The target was hydroxyphenylacetyl-CoA thioesterase PaaI, from Actinomycetes.

Target sequence: MVPQATDAGAGPPETTSRSLGIELLEHGEGTAELRMTVTPAMVNGHKIAHGGCLFRFADTAFACACNSRGPVTVAAAADIDFIAPAYEGDVLVAVARERTRFGRSGIYDVSVRRGDEAIAEFRGRSRSVRSTKTKESR

Starting binder: SDDRERASLQVNFIDENGELVTFTLYASADSGGNIRADAVPGPFDPERFRNRPEFDPSEFSRDFLRSVVEEFVDWFRRFRRFFN

Computed backbone of the complex, before any changes:
Amino acid sequence: MVPQATDAGAGPPETTSRSLGIELLEHGEGTAELRMTVTPAMVNGHKIAHGGCLFRFADTAFACACNSRGPVTVAAAADIDFIAPAYEGDVLVAVARERTRFGRSGIYDVSVRRGDEAIAEFRGRSRSVRSTKTKESR
Amino acid sequence: SDDRERASLQVNFIDENGELVTFTLYASADSGGNIRADAVPGPFDPERFRNRPEFDPSEFSRDFLRSVVEEFVDWFRRFRRFFN
Repeated sequence: MVPQATDAGAGPPETTSRSLGIELLEHGEGTAELRMTVTPAMVNGHKIAHGGCLFRFADTAFACACNSRGPVTVAAAADIDFIAPAYEGDVLVAVARERTRFGRSGIYDVSVRRGDEAIAEFRGRSRSVRSTKTKESR
Repeated sequence: SDDRERASLQVNFIDENGELVTFTLYASADSGGNIRADAVPGPFDPERFRNRPEFDPSEFSRDFLRSVVEEFVDWFRRFRRFFN
């Protein structure tokens, strides 16, 4: 099995994104832009999107951005700020951008927005996996 | 050290009273591959990986926060599987 951030490999995260209706709009070196509509399955009784759905959306954008560099890249630390609620029917856009890289590590910011309104801000800390793995990966 | 052995997520949000709430989720795996996860009030503290208190995630909001905790555990579980 390929140890990718998505089940579909290093390219667009289509397999993982299909379960949440996540669409990849654009990607480049260290960048990704995704879209997701908040469905009834994603909200609580007040029609507010679950935080877990927003986290997964931001993480998906992060994974697309950091894996655009080629080597398999994983995250071991992140933070997320939930700025405003998202409601059923909202169209959300996540934009991930690399802030810096150092050695095998990187820092990426993801902004989740409804139009011009910030919904969540996410920072992920990535680390590329060494191309030559030892036995500890079995 | 091996980055796949530990993960953290700091969560900030404004609660129903307009107050900023911060908590940090910590996950780690022991030598047998067992995953432990805790939610701790306050910002990230690397010492928590060494002296982890146990928290029941249900002590936080049943709606928003519980969903974040569940996704964080799934996130760490997926991360571990890619490297084991």

Every structure described here, and every effect of a sequence change, was computed rather than measured.

The first variant changed the binder's tryptophan 75 to methionine and was a better predicted binder than the starting design. From the second helix, the tryptophan had rested against the target's Phe55, Asp59, Ala75 and Ala77 and hydrogen-bonded to Asp59. Methionine gave up that bond and lay against target Phe55, Arg56 and Asp59. The binder shifted, so that its Asn12 gained a hydrogen bond to the backbone of target Ile80 and its Arg48 formed a salt bridge with target Asp79. A slimmer, flexible side chain may have let the surfaces settle together more easily. This variant became the incumbent, the design on which further edits were made.

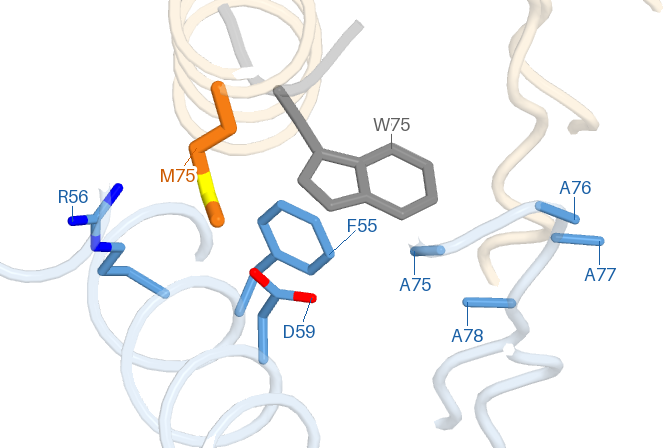
Binder tryptophan 75 (gray) to methionine (orange), with target residues including Phe55, Arg56 and Asp59 in blue. Only one of the repeated predictions is pictured each time, with dashes for its possible hydrogen bonds; the text counts only contacts that most of the models share.

Changing serine 1 to tryptophan and methionine 75 back to tryptophan gave a poorer predicted binder than the incumbent. Position 1, in a loop, had no lasting contact with the target in either form. Trp75 recovered its hydrogen bond to target Asp59, but the binder moved and its Asn12 and Arg48 lost their new interactions. That suggested the bond did not repay the ring's bulk, although an effect of Trp1 could not be excluded.

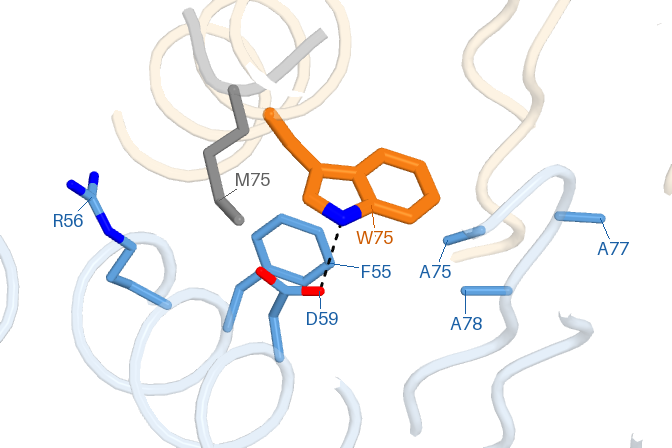
Methionine 75 to tryptophan, beside target Phe55, Arg56, Asp59 and Ala75.

The next variant combined valine 11 to methionine with glutamate 71 to aspartate and was a far poorer predicted binder. In the incumbent, Val11 on the first strand touched target Ile80 and Phe82, while Glu71 on the second helix lay along target Gly52, Phe55 and Arg56, forming a salt bridge with the arginine. The variant could not be placed reliably on the target. Methionine might have crowded the strand, or the shorter aspartate might have fallen short of Arg56.

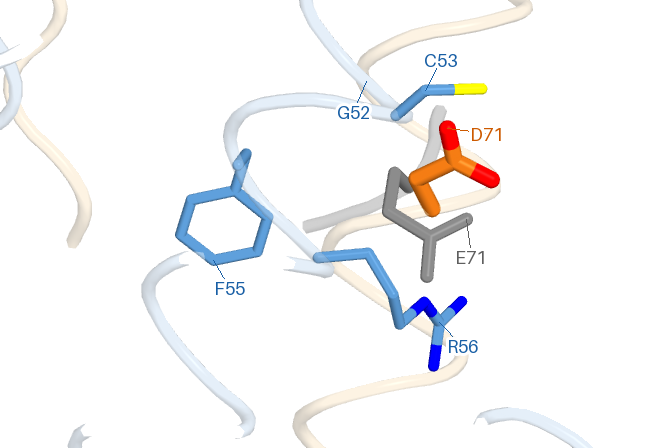
Glutamate 71 to aspartate, with target Gly52, Cys53, Phe55 and Arg56.

Valine 11 to isoleucine, glutamate 59 to proline and phenylalanine 60 to glutamate together made a poorer predicted binder. Ile11 kept the valine's partners. In the second helix, however, Glu59 had touched target Ile48 and Pro85 and hydrogen-bonded to Tyr87, and Phe60 had met target Phe82, Ala84 and Pro85. Neither replacement held on to the target, and the binder shifted. Proline, which lacks a backbone amide hydrogen, may also have unsettled the helix.

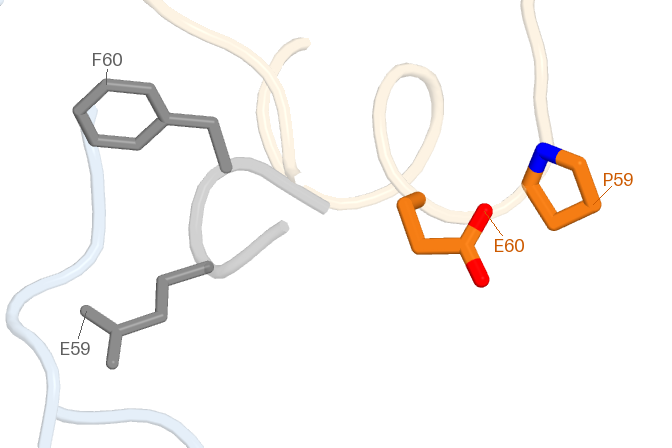
Phenylalanine 60 to glutamate and glutamate 59 to proline, with the old binder laid over the new pose.

With serine 8 to tyrosine and phenylalanine 55 to proline, the design was again a poorer predicted binder. On the first strand, Tyr8 preserved the backbone hydrogen bonds to target Ala76 and Ala78 and added contact with Ala77. In a binder loop, Pro55 lost the phenylalanine's contact with target Pro85. As the binder moved, the salt bridges from its Asp3 to target Arg127 and from its Arg48 to target Asp79 broke, while its Arg78 gained one with target Asp59. The losses may have outweighed the gains, but neither edit could be singled out.

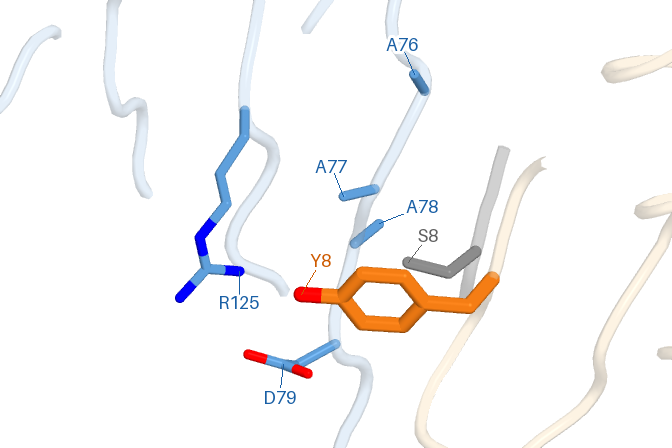
Serine 8 to tyrosine, near target Ala76, Ala77, Ala78 and Asp79.

Changing the binder's phenylalanine 60 to alanine and phenylalanine 82 to alanine, both in the second helix, produced a better predicted binder. Ala60 surrendered the contacts with target Phe82, Ala84 and Pro85, and binder position 82 had no stable partner before or after. The binder repositioned, bringing its Phe13 against target Phe82 and losing the Asn12 and Arg48 interactions gained earlier, which were evidently dispensable. The contacts did not explain the improvement. Both alanines joined Met75 in the incumbent.

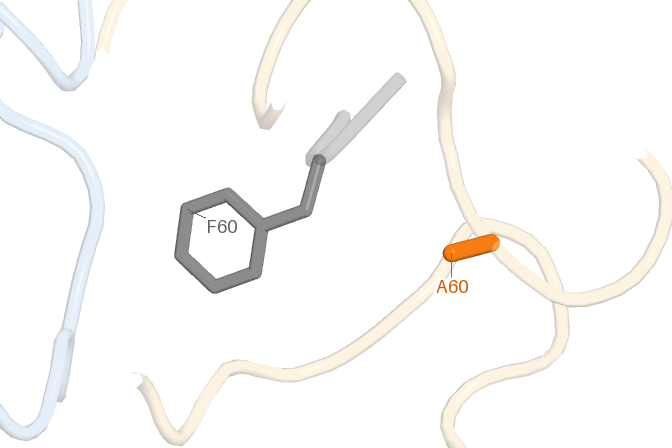
Phenylalanine 60 to alanine, with the old binder superimposed on the new pose.

A variant carrying arginine 6 to leucine, glutamine 10 to tyrosine and serine 67 to leucine was a far poorer predicted binder. On the first strand, Arg6 had only grazed target Ala76, whereas Gln10 had paired with the backbone of target Ala78 and Ile80 and leaned on Asp79. Ser67, in the second helix, had hydrogen-bonded to the backbone of target Gly51 and Gly52. A leucine side chain cannot make such bonds and may have been too large there, but no dependable arrangement of the complex emerged to show which edit mattered.

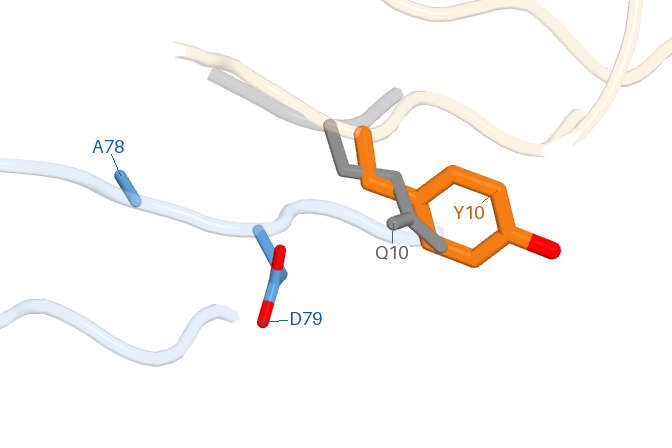
Glutamine 10 to tyrosine, beside target Ala78 and Asp79.

The single edit of aspartate 38 to arginine yielded a poorer predicted binder. This position on the third strand made no persistent contact with the target in either form, so the interface offered no explanation. Reversing the charge may have affected the binder's own fold.

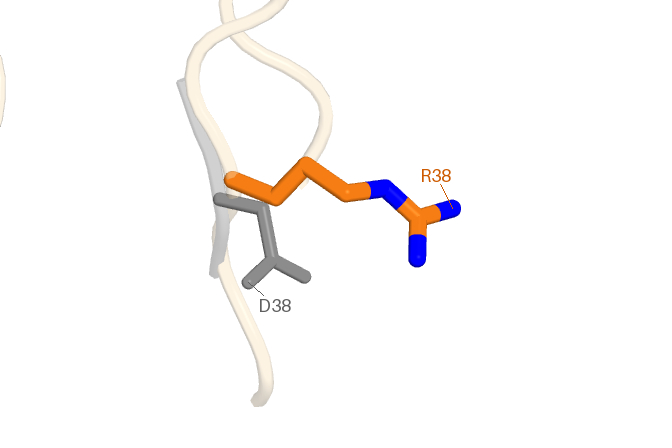
Aspartate 38 to arginine, with no target residue near enough to draw.

Leucine 9 to glycine, methionine 75 to serine and asparagine 84 to glycine also gave a poorer predicted binder. Leu9 had extended from the first strand to target Phe55, Ala78, Asp79 and Ile80, but glycine only brushed Ala78 and Asp79. Ser75 made just glancing contacts, and terminal position 84 stayed free. The binder's neighboring Ser8 and Gln10 lost backbone pairing with target Ala76 and Ala78, respectively. Glycine plausibly removed a hydrophobic anchor and loosened the strand, though it was not tried alone.

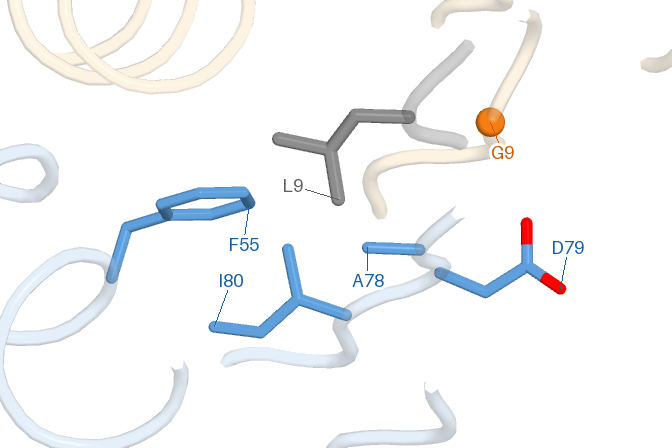
Leucine 9 to glycine, with target Phe55, Ala78, Asp79 and Ile80.

Next came serine 8 to histidine, phenylalanine 64 to isoleucine and leucine 65 to isoleucine, which made a better predicted binder. His8 kept the backbone bonds to target Ala76 and Ala78 and reached Ala77. In the second helix, Ile64 retained target Phe82 but left Gly51, while position 65 remained out of contact. The binder shifted as well. Tyr8 had also reached target Ala77 in a variant that fared worse, so that contact alone was no guarantee of a gain. All three edits were carried forward.

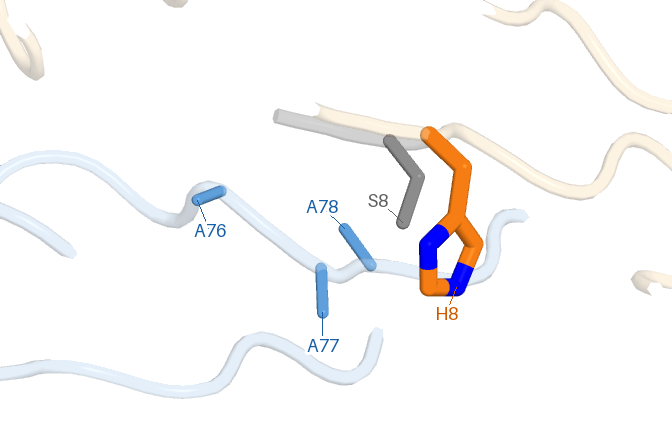
Serine 8 to histidine, alongside target Ala76, Ala77 and Ala78.

Glutamate 71 to glutamine left the design about as good a predicted binder as the incumbent. Glutamine still lay against target Gly52 and Phe55 and replaced the salt bridge to Arg56 with a hydrogen bond, while binder Met75 slipped away from target Phe55. Together with the earlier aspartate variant, this hinted that reach and hydrogen bonding mattered more here than charge. The incumbent kept Glu71.

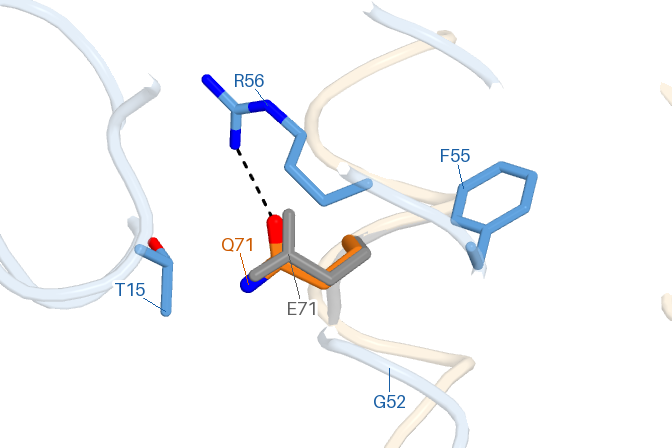
Glutamate 71 to glutamine, with target Thr15, Gly52, Phe55 and Arg56.

Changing arginine 78 to glutamine likewise gave a comparable predicted binder. On the second helix, Arg78 had formed a salt bridge with target Asp59 while sitting near the like charge of target Arg56. Glutamine engaged neither, so the lost attraction and the relieved repulsion may have canceled. The edit was not retained.

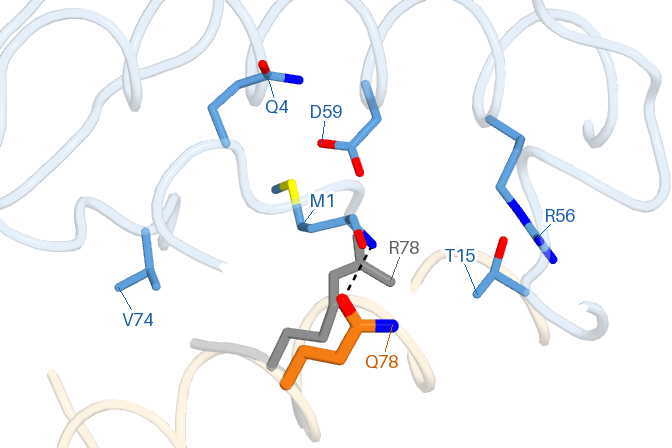
Arginine 78 to glutamine, among target residues including Arg56, Asp59 and Val74.

After the edit of phenylalanine 13 to isoleucine, the design was a far poorer predicted binder. Phe13, on the first strand, had only skimmed target Phe82, and isoleucine actually made firmer contact with it. Binder Met75 lost target Phe55, but that had happened harmlessly in the Gln71 variant. The contacts therefore did not account for so large a drop. Perhaps the aromatic ring supported the binder's own structure.

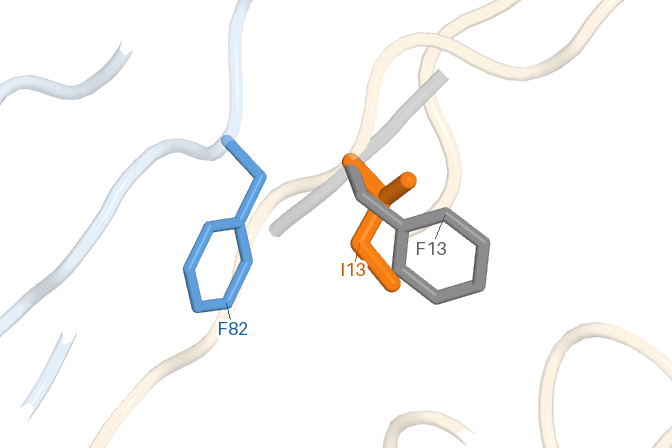
Phenylalanine 13 to isoleucine, next to target Phe82.

Pairing arginine 78 to tyrosine with alanine 82 to serine resulted in a poorer predicted binder. Tyr78 traded the salt bridge with target Asp59 for contacts with target Gly11, Pro12 and Pro13, including a hydrogen bond to the Gly11 backbone. Ser82 lost the alanine's faint contact with target Asp7 and Val129. The binder moved, its Glu71 no longer lying against target Arg56 nor its Phe79 against target Ala76. The new contacts may have drawn the helix away from a better seat.

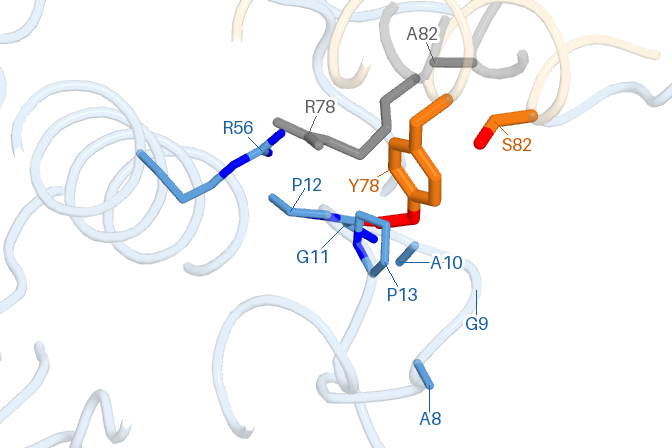
Arginine 78 to tyrosine and alanine 82 to serine, with target Ala8 through Pro13 and Arg56.

The variant with aspartate 74 to glycine and phenylalanine 79 to methionine, both in the second helix, was neither a better nor a poorer predicted binder. Gly74 lost a salt bridge with target Arg56, whereas Met79 covered target Val74 and Ala76 as the ring had. Binder Phe83 gained contact with target Val74, and Met75 parted from target Phe55. Another large nonpolar residue seemed acceptable at position 79, although the edits could have offset each other. The incumbent stood.

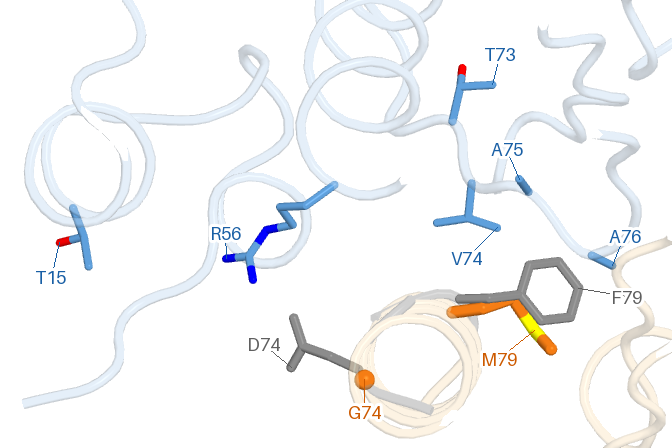
Phenylalanine 79 to methionine and aspartate 74 to glycine, near target Arg56, Val74 and Ala76.

Phenylalanine 13 to leucine with alanine 82 to isoleucine made a poorer predicted binder. Both positions had been only lightly engaged, and now Leu13 pressed against target Phe82 and Ile82 against target Val72 and Val129, while binder Met75 lost target Phe55. More contact again failed to help, consistent with a structural role for Phe13, though the bulkier residue at 82 may have contributed.

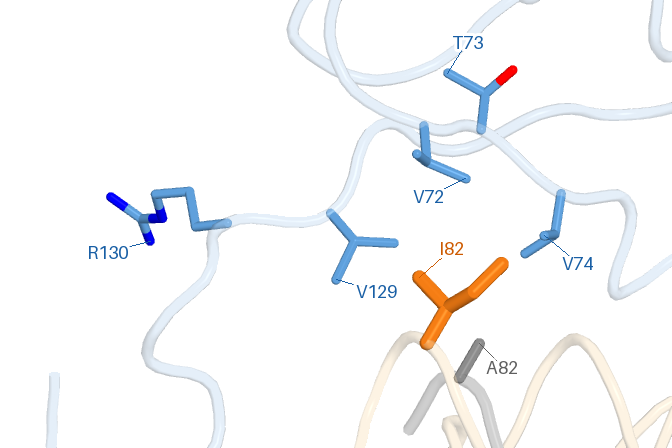
Alanine 82 to isoleucine, with target residues including Val72, Val74 and Val129.

On its own, alanine 7 to serine gave a better predicted binder. The alanine, on the first strand, had simply rested against target Ala76, whereas serine hydrogen-bonded to that residue's backbone. Binder His8 lost its own backbone bond to Ala76, and Val11 left target Ile80. Along the second helix, Met75, Phe79 and Phe83 gained contacts with target Ala77, Arg127 and Ser128, respectively. A small hydroxyl group probably suited the exposed backbone at this end of the target strand. Ser7 entered the incumbent.

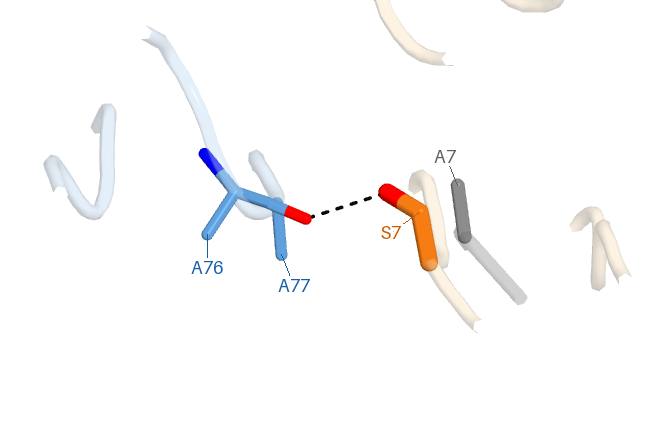
Alanine 7 to serine, beside target Ala76 and Ala77.

Changing arginine 66 to glutamate produced a roughly equivalent predicted binder. Neither residue engaged the target consistently from this spot on the second helix, which may explain why the charge reversal was tolerated. Binder Val68 lost contact with target Phe82 at no evident cost, and the edit was not kept.

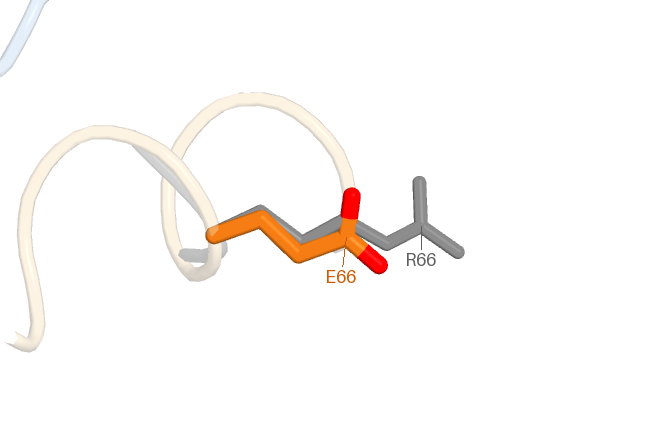
Arginine 66 to glutamate, with no target residue close enough to appear.

The best design overall was the Ser7 variant, which also carried His8, Ala60, Ile64, Ile65, Met75 and Ala82. It was a far better predicted binder than the starting design, and its interface was modelled with confidence.

Final binder: SDDRERSHLQVNFIDENGELVTFTLYASADSGGNIRADAVPGPFDPERFRNRPEFDPSEASRDIIRSVVEEFVDMFRRFRRAFN

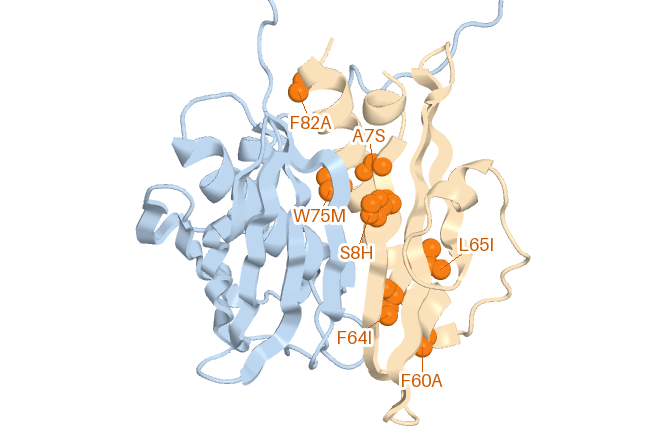
The whole final complex, with the target in pale blue, the binder in pale orange and side chains that differ from the start as orange spheres.

The predictions favored a binder whose strand, from positions 7 to 12, ran along target Ala76 to Phe82 and hydrogen-bonded to its backbone. That strand did best with a small hydroxyl at 7, nonpolar Leu9 facing target Phe55 and Ile80, and Val11 against target Phe82. His8, Gln10 and Asn12 supplied backbone pairing, and Asn12 also hydrogen-bonded to target Asp81.

On the second helix, the predictions favored aliphatic residues at 64 and 68 against target Phe82, a small polar residue at 67 beside target Gly51 and Gly52, and glutamate or glutamine at 71 to reach target Arg56. Methionine was preferred to tryptophan at 75. Large nonpolar side chains at 79 and 83 covered target Val74 to Ala76 and Arg127 to Val129, while the salt bridges from 74 and 78 appeared optional.

The clearest things to avoid were replacing binder Phe13 with isoleucine and Asp38 with arginine, even though those positions had little or no contact with the target. With less certainty, because the edits came in groups, the predictions also disfavored glycine at 9, larger residues at 11 or 67, a shorter side chain at 71, tyrosine at 78 and proline at 55 or 59.